User: An arginine on the target sits between two glutamates of my 90-residue minibinder, pairing with both. The target is the Thoeris anti-defense 2-like domain-containing protein from Ligilactobacillus murinus.

Target sequence: MNIQQATRGASLNIQLGMRRKFWRKDKLVLKPTNTQNCTEMYREGKILSSRWNPNAEDLTANDWEVCAINAEENV

Starting binder: NGGEEGEELEELEELVNRVLKEVAELLRKAKREIRRDRKRAKRIAEKYEKRIERLIKKNFPGDKSEIRDIIALAGEDMLESIVEEVEEEQ

How do the two fit together?

Advisor: All structures and binding outcomes here are computed, not measured. That arginine is target Arg24, which forms salt bridges with Glu80 and Glu84 on the binder's third helix. The same helix lies along a target strand bearing Glu65, Val66 and Cys67. The binder's first helix meets target Leu12, Asn13 and Leu16, and reaches to Asn74 and Val75.

User: What happens on changing binder Arg28 to Glu?

Advisor: The variant is a far poorer predicted binder, so the start remains the running best. Arg28, in the first helix, hydrogen-bonds to the backbone of target Asn74 and rests against Val75. Glutamate cannot donate that bond, which may be why no reliable bound arrangement emerges.

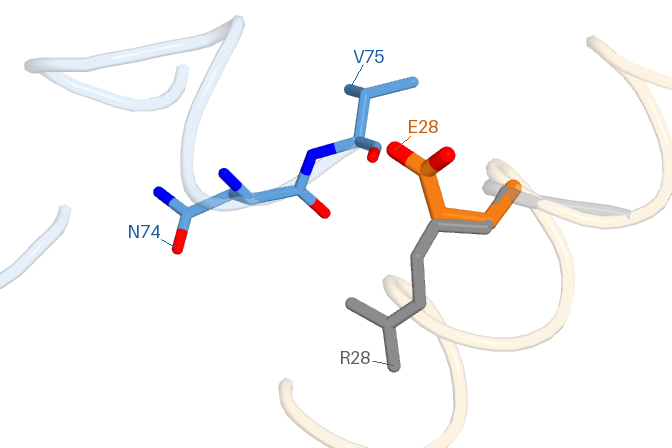
Arg28 to Glu, overlaid on the earlier pose, with the old side chain gray, the new one orange and target Asn74 and Val75 blue. Throughout, dashed lines are the polar contacts of just the one model drawn; the text counts only contacts that most of the models share.

User: And binder Ser81 to Ala, in the third helix?

Advisor: This is a better predicted binder and becomes the running best. Alanine gives up serine's hydrogen bond to target Arg19 but stays against target Arg24. Its stronger preference for helices may outweigh the lost bond.

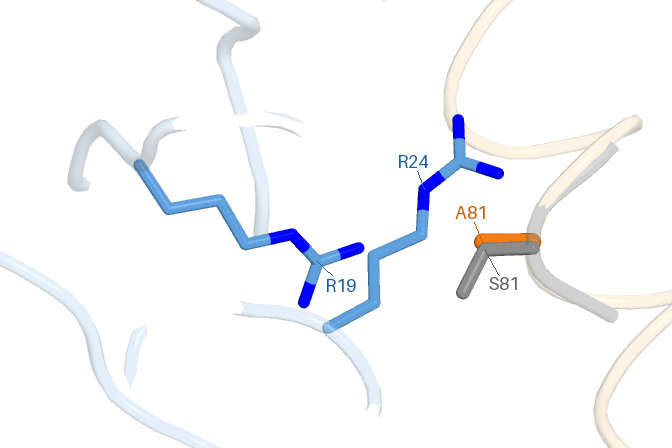
Ser81 to Ala, beside target Arg19 and Arg24.

User: What about binder Gly2 to Asn, Ala24 to Phe and Lys31 to Arg?

Advisor: Together they make a better predicted binder, and all three carry forward. Where alanine touches only target Val75, Phe24 also reaches Gln15 and Leu16. Binder Arg31 hydrogen-bonds to the backbone of target Val75, whereas lysine has no lasting partner. Position 2 stays out of the interface. The added first-helix contacts probably help, though no substitution is isolated.

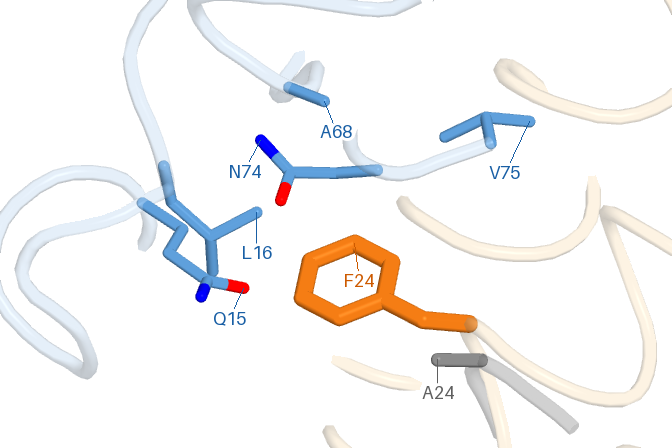
Ala24 to Phe, among target Gln15, Leu16, Ala68, Asn74 and Val75.

User: How do binder Ala74 to Glu and Ala81 to Lys fare?

Advisor: They give a much poorer predicted binder and are dropped. The alanines sit against target Val66 and Arg24 respectively, and the variant finds no dependable placement. An acid beside valine or a base beside arginine could each be responsible.

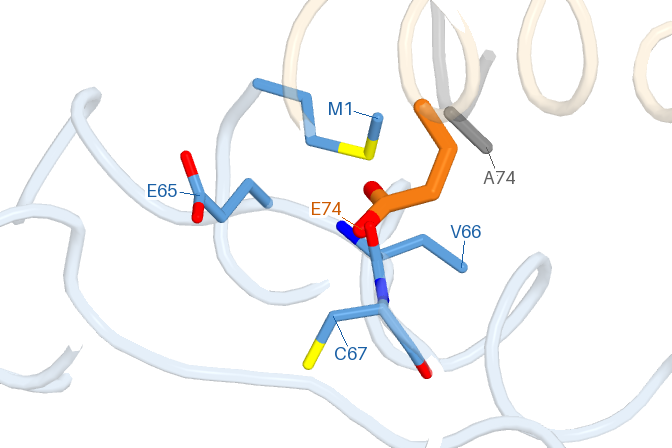
Ala74 to Glu, overlaid on the earlier pose near target Met1, Glu65, Val66 and Cys67.

User: What does binder Met78 to Glu do?

Advisor: The result is a far poorer predicted binder. Methionine lies against target Cys67, while the glutamate variant has no convincing bound structure. Burying a charge against this strand is probably costly.

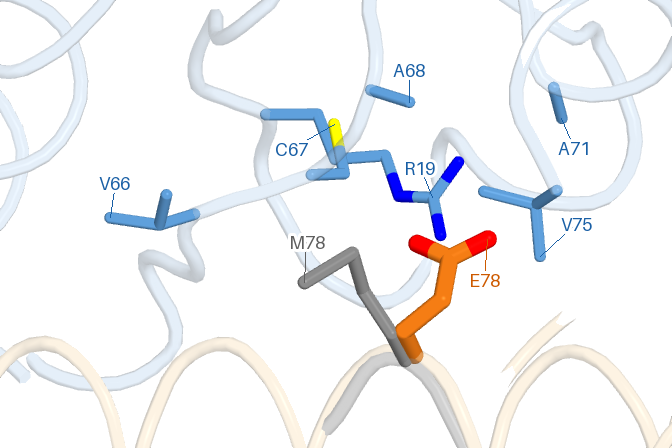
Met78 to Glu, overlaid on the earlier pose near target Arg19, Val66, Cys67 and Ala68.

User: Suppose the binder takes Phe24 to Asn, Leu27 to Phe and Leu73 to Met.

Advisor: That is a poorer predicted binder, and the running best stands. Asn24 only grazes target Asn74, abandoning the ring's contacts with target Gln15, Leu16 and Val75. Phe27 loses leucine's contact with target Val75, while Met73 still meets target Met1. Binder Arg28 and Arg31 also lose their hydrogen bonds to the target backbone, suggesting that the trouble lies in the first helix.

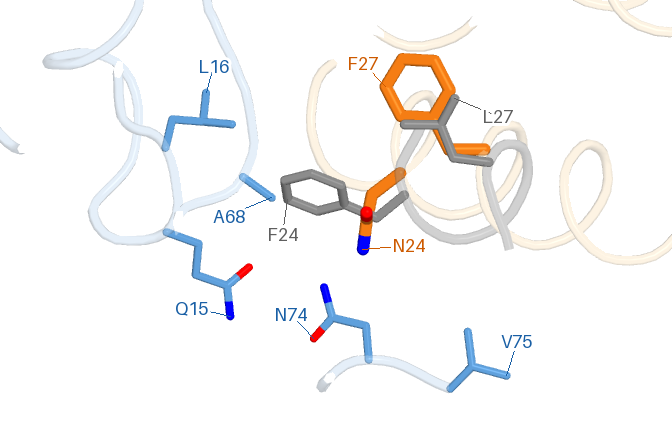
Phe24 to Asn and Leu27 to Phe, with target Gln15, Leu16, Asn74 and Val75.

User: And binder Arg28 to Glu, Arg31 to Lys and Glu66 to Asp?

Advisor: This variant is a far poorer predicted binder, with no trustworthy pose. In the running best, the arginines bond to the backbone of target Asn74 and Val75, and Glu66 pairs with target Arg8. Glu28 is damaging alone in the starting design and may suffice here, so the other substitutions cannot be judged.

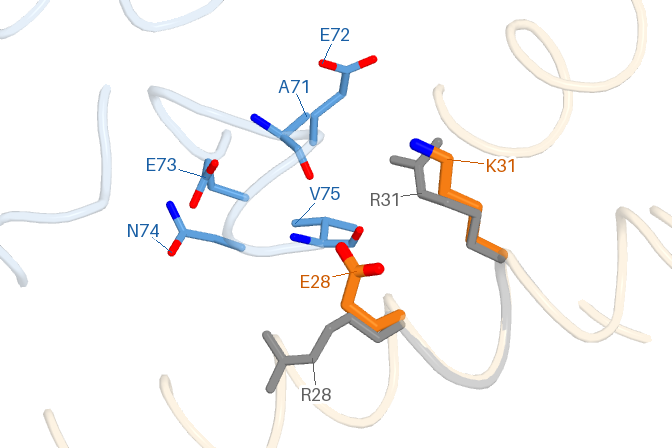
Arg28 to Glu and Arg31 to Lys, overlaid on the earlier pose beside target Ala71 through Val75.

User: What comes of binder Glu66 to Lys with Ala74 to Gly?

Advisor: A much poorer predicted binder, which docks nowhere reliably. Lysine puts a like charge where glutamate forms a salt bridge with target Arg8. Glycine removes the methyl group touching target Val66 and may loosen the helix. Either could explain the loss.

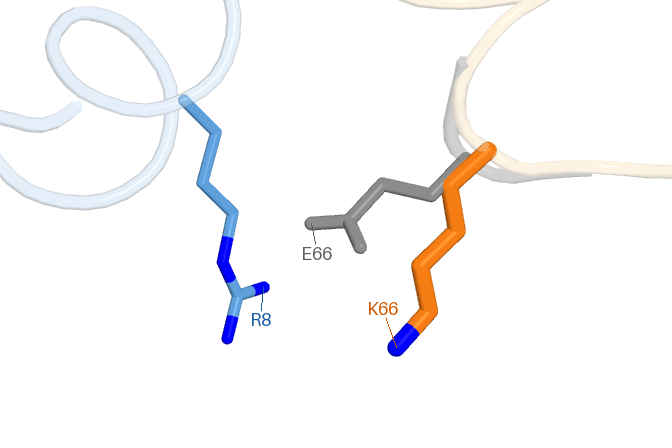
Glu66 to Lys, overlaid on the earlier pose beside target Arg8.

User: How about binder Leu73 to Gly?

Advisor: It is a better predicted binder and the new running best. Leucine's contact with target Met1 disappears and the binder shifts. Its Phe24 leaves target Leu16 for Ala68 and Glu73, and its Val16 gains target Asn13. Removing bulk may let the helices settle differently, though the contacts do not clearly explain the gain.

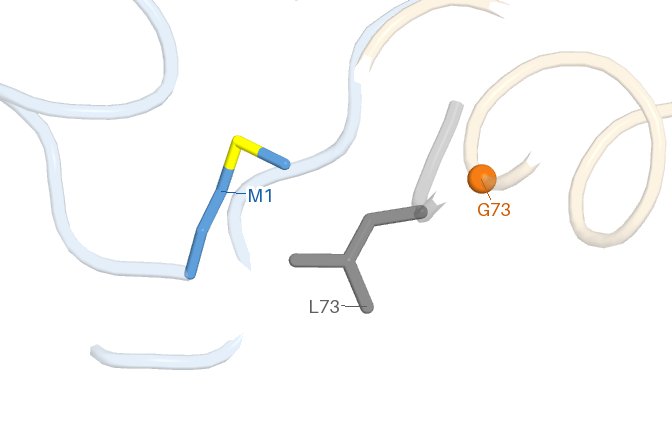
Leu73 to Gly, beside target Met1.

User: What does binder Met78 to Glu do in this background?

Advisor: It yields a poorer predicted binder, so methionine stays. Glutamate now forms a salt bridge with target Arg19, but methionine's packing against target Cys67 and Ala68 is gone. The charge pair apparently cannot repay the lost nonpolar contact.

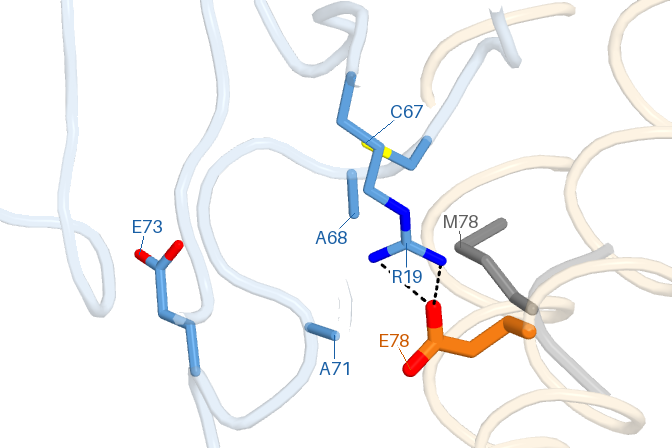
Met78 to Glu, with target Arg19, Cys67 and Ala68.

User: And binder Val16 to Leu, Arg31 to Ile and Ile70 to Val?

Advisor: Predicted binding is about the same, and the running best is unchanged. Leu16 only brushes target Leu12 and Asn13, which valine contacts more fully. Ile31 keeps target Val75 but loses arginine's current bond to the backbone of target Glu72. Val70 retains target Gly9 and Leu12 and adds Val66. Small gains and losses may cancel.

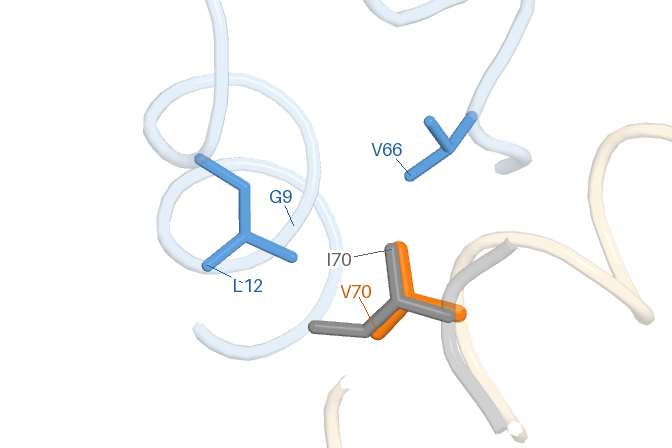
Ile70 to Val, with target Gly9, Leu12 and Val66.

User: What follows from binder Leu20 to Phe?

Advisor: The design becomes a far poorer predicted binder. The ring keeps leucine's contacts with target Asn13 and Leu16 and adds Leu12, but the pose moves, separating binder Val16 from target Asn13 and binder Ile67 from target Leu12. The larger side chain seems to fit at its neighbours' expense.

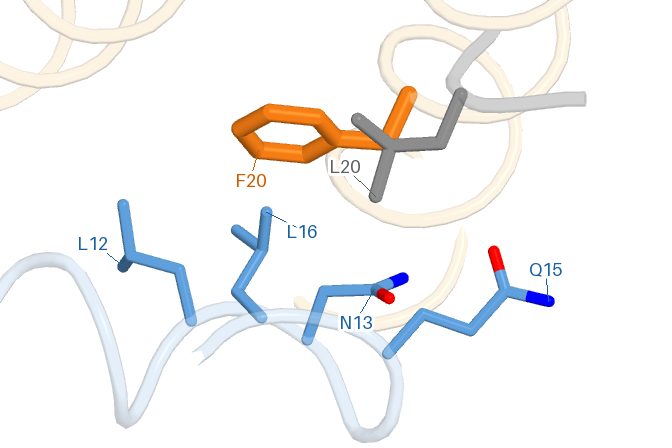
Leu20 to Phe, among target Leu12, Asn13, Gln15 and Leu16.

User: And from binder Val16 to Lys?

Advisor: That too is a much poorer predicted binder. Lysine still touches target Leu12 but loses Asn13, and as the binder repositions, its Arg28 loses a salt bridge with target Glu73. A long, charged side chain probably suits this leucine surface less than compact valine does.

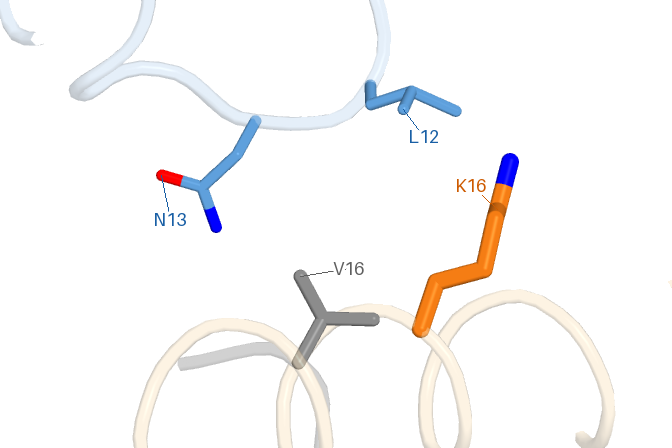
Val16 to Lys, beside target Leu12 and Asn13.

User: How does the binder respond to Phe24 to Ala with Glu80 to Asp?

Advisor: It becomes a far poorer predicted binder, and neither is kept. The ring's contacts with target Gln15, Ala68 and Glu73 give way to a glancing touch on target Asn74, and the pose changes. Asp80 preserves the salt bridges with target Lys21 and Arg24, so the missing ring is the likelier cause.

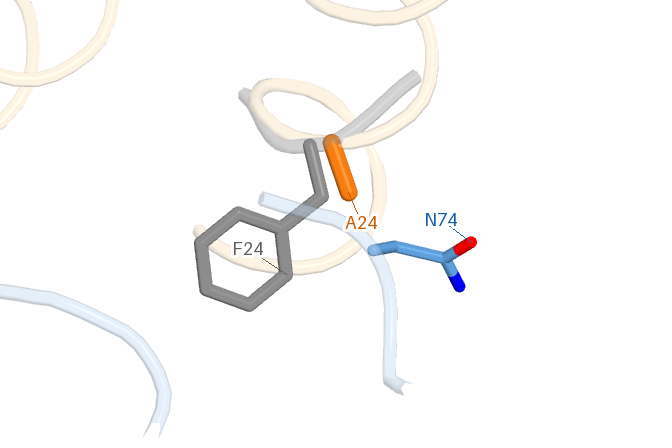
Phe24 to Ala near target Asn74, with the old binder overlaid on the new pose.

User: What about binder Ala74 to Ile?

Advisor: Isoleucine makes a far poorer predicted binder. Alanine fits against target Val66, whereas this variant cannot be placed with confidence. Isoleucine branches right next to the backbone and may crowd the target strand.

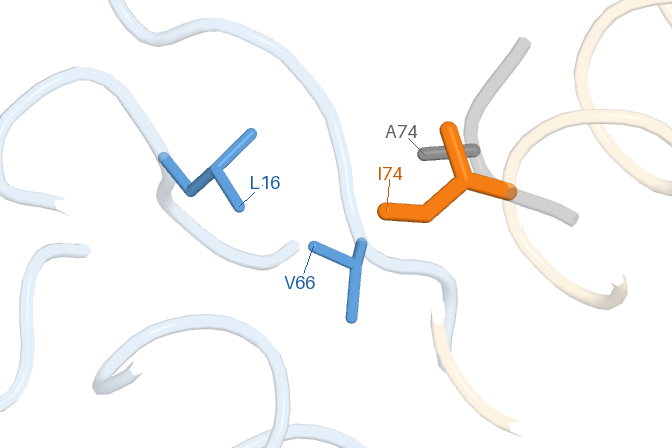
Ala74 to Ile, with target Leu16 and Val66.

User: And binder Asp77 to Ala?

Advisor: This better predicted binder takes over as the running best. Aspartate holds a negative charge close to target Glu65. Alanine keeps the contact with Glu65 and a backbone hydrogen bond with target Arg24, so relief of repulsion is the likely benefit.

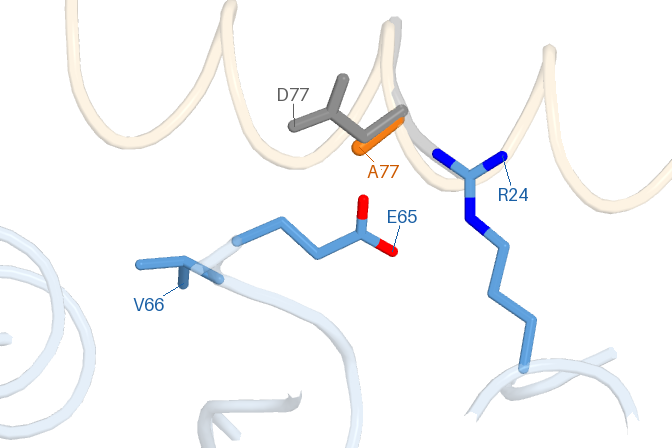
Asp77 to Ala, with target Arg24, Glu65 and Val66.

User: What happens with binder Arg38 to Pro and Ala74 to Phe?

Advisor: The pair produces a better predicted binder, and both carry forward. Phe74 extends beyond alanine's partner, target Val66, to Leu16, Cys67 and Ala68, while binder Phe24 gains target Leu16, Asn74 and Val75. Unlike isoleucine, phenylalanine branches farther from the backbone, which may let it lie across the strand. Position 38 is in a loop with no steady target contact either way, but a contribution from proline cannot be excluded.

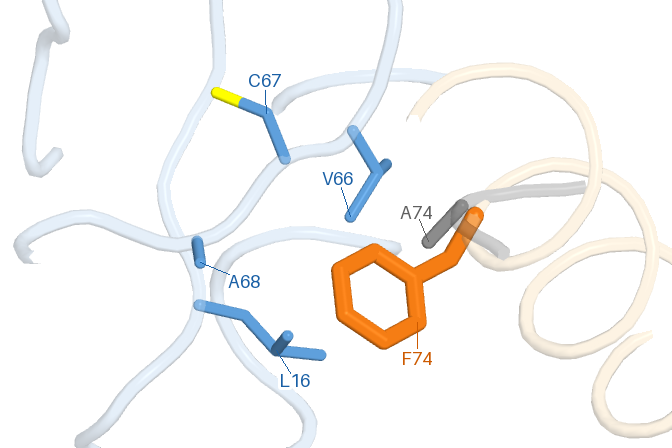
Ala74 to Phe, with target Leu16, Val66, Cys67 and Ala68.

User: And binder Asn17 to Gln?

Advisor: It is a comparable predicted binder, so asparagine stays. Glutamine keeps the hydrogen bond to target Asn13 and adds one to the backbone of target Leu12. The cost of ordering a longer side chain may offset that bond.

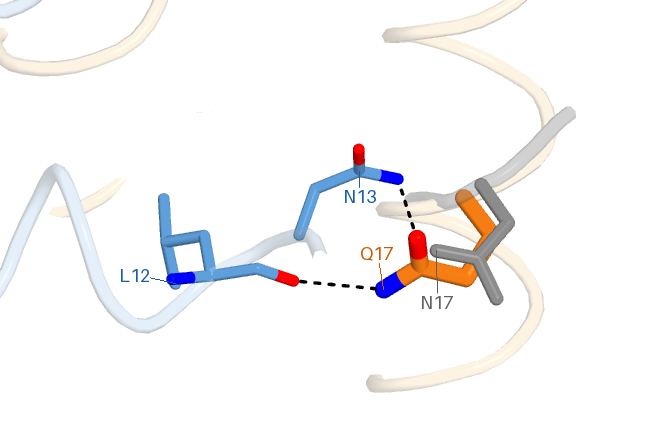
Asn17 to Gln, beside target Leu12 and Asn13.

User: What of binder Arg28 to Pro, Arg31 to Leu and Glu80 to Leu?

Advisor: They leave a far poorer predicted binder with no credible pose, and are discarded. The new side chains cannot reproduce the arginines' bonds to the backbone of target Asn74 and Val75, or glutamate's salt bridges with target Lys21 and Arg24. Proline may also distort the first helix. These effects cannot be separated.

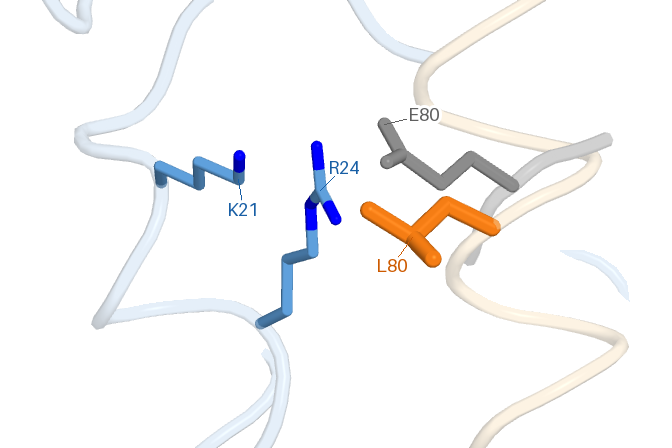
Glu80 to Leu, overlaid on the earlier pose beside target Lys21 and Arg24.

User: Which design is best overall?

Advisor: The binder carrying Gly2 to Asn, Ala24 to Phe, Lys31 to Arg, Arg38 to Pro, Leu73 to Gly, Ala74 to Phe, Asp77 to Ala and Ser81 to Ala. It is a far better predicted binder than the start, with a confidently modelled interface.

Final sequence: NNGEEGEELEELEELVNRVLKEVFELLRKARREIRRDPKRAKRIAEKYEKRIERLIKKNFPGDKSEIRDIIAGFGEAMLEAIVEEVEEEQ

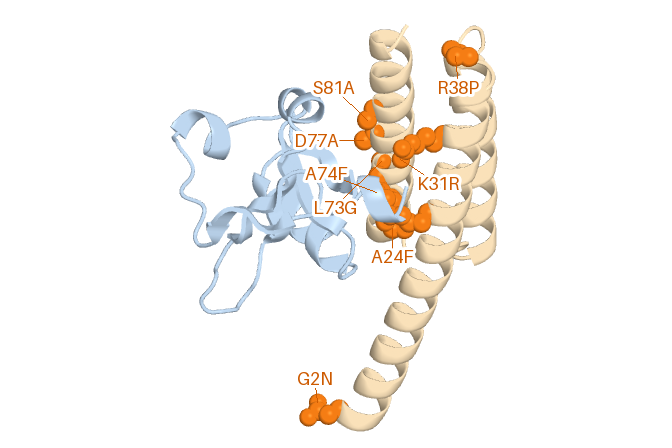
The final complex, with the target pale blue, the binder pale orange and side chains that differ from the start as orange spheres.

User: So what does this target want from a binder?

Advisor: The predictions favor a nonpolar centre, with binder Phe24, Phe74 and Met78 covering target Leu16, Val66 through Ala68, and Val75. Medium-sized aliphatic residues flank it: binder Leu20 against target Asn13 and Leu16, and binder Ile70 against target Gly9 and Leu12. Small, uncharged residues are favored at binder positions 73, 77 and 81.

At the edges, the models place binder Glu80 and Glu84 against target Arg24, with Glu80 also reaching target Lys21. Binder Arg28 and Arg31 donate hydrogen bonds to the backbone of target Asn74 and Val75, and an amide at binder position 17 bonds to target Asn13.

On the binder, the predictions disfavor acids at 28, 77 and 78, lysine at 16, phenylalanine at 20 and isoleucine at 74. Variants that give up the ring at 24 are also poorer predicted binders, although each carries other substitutions too.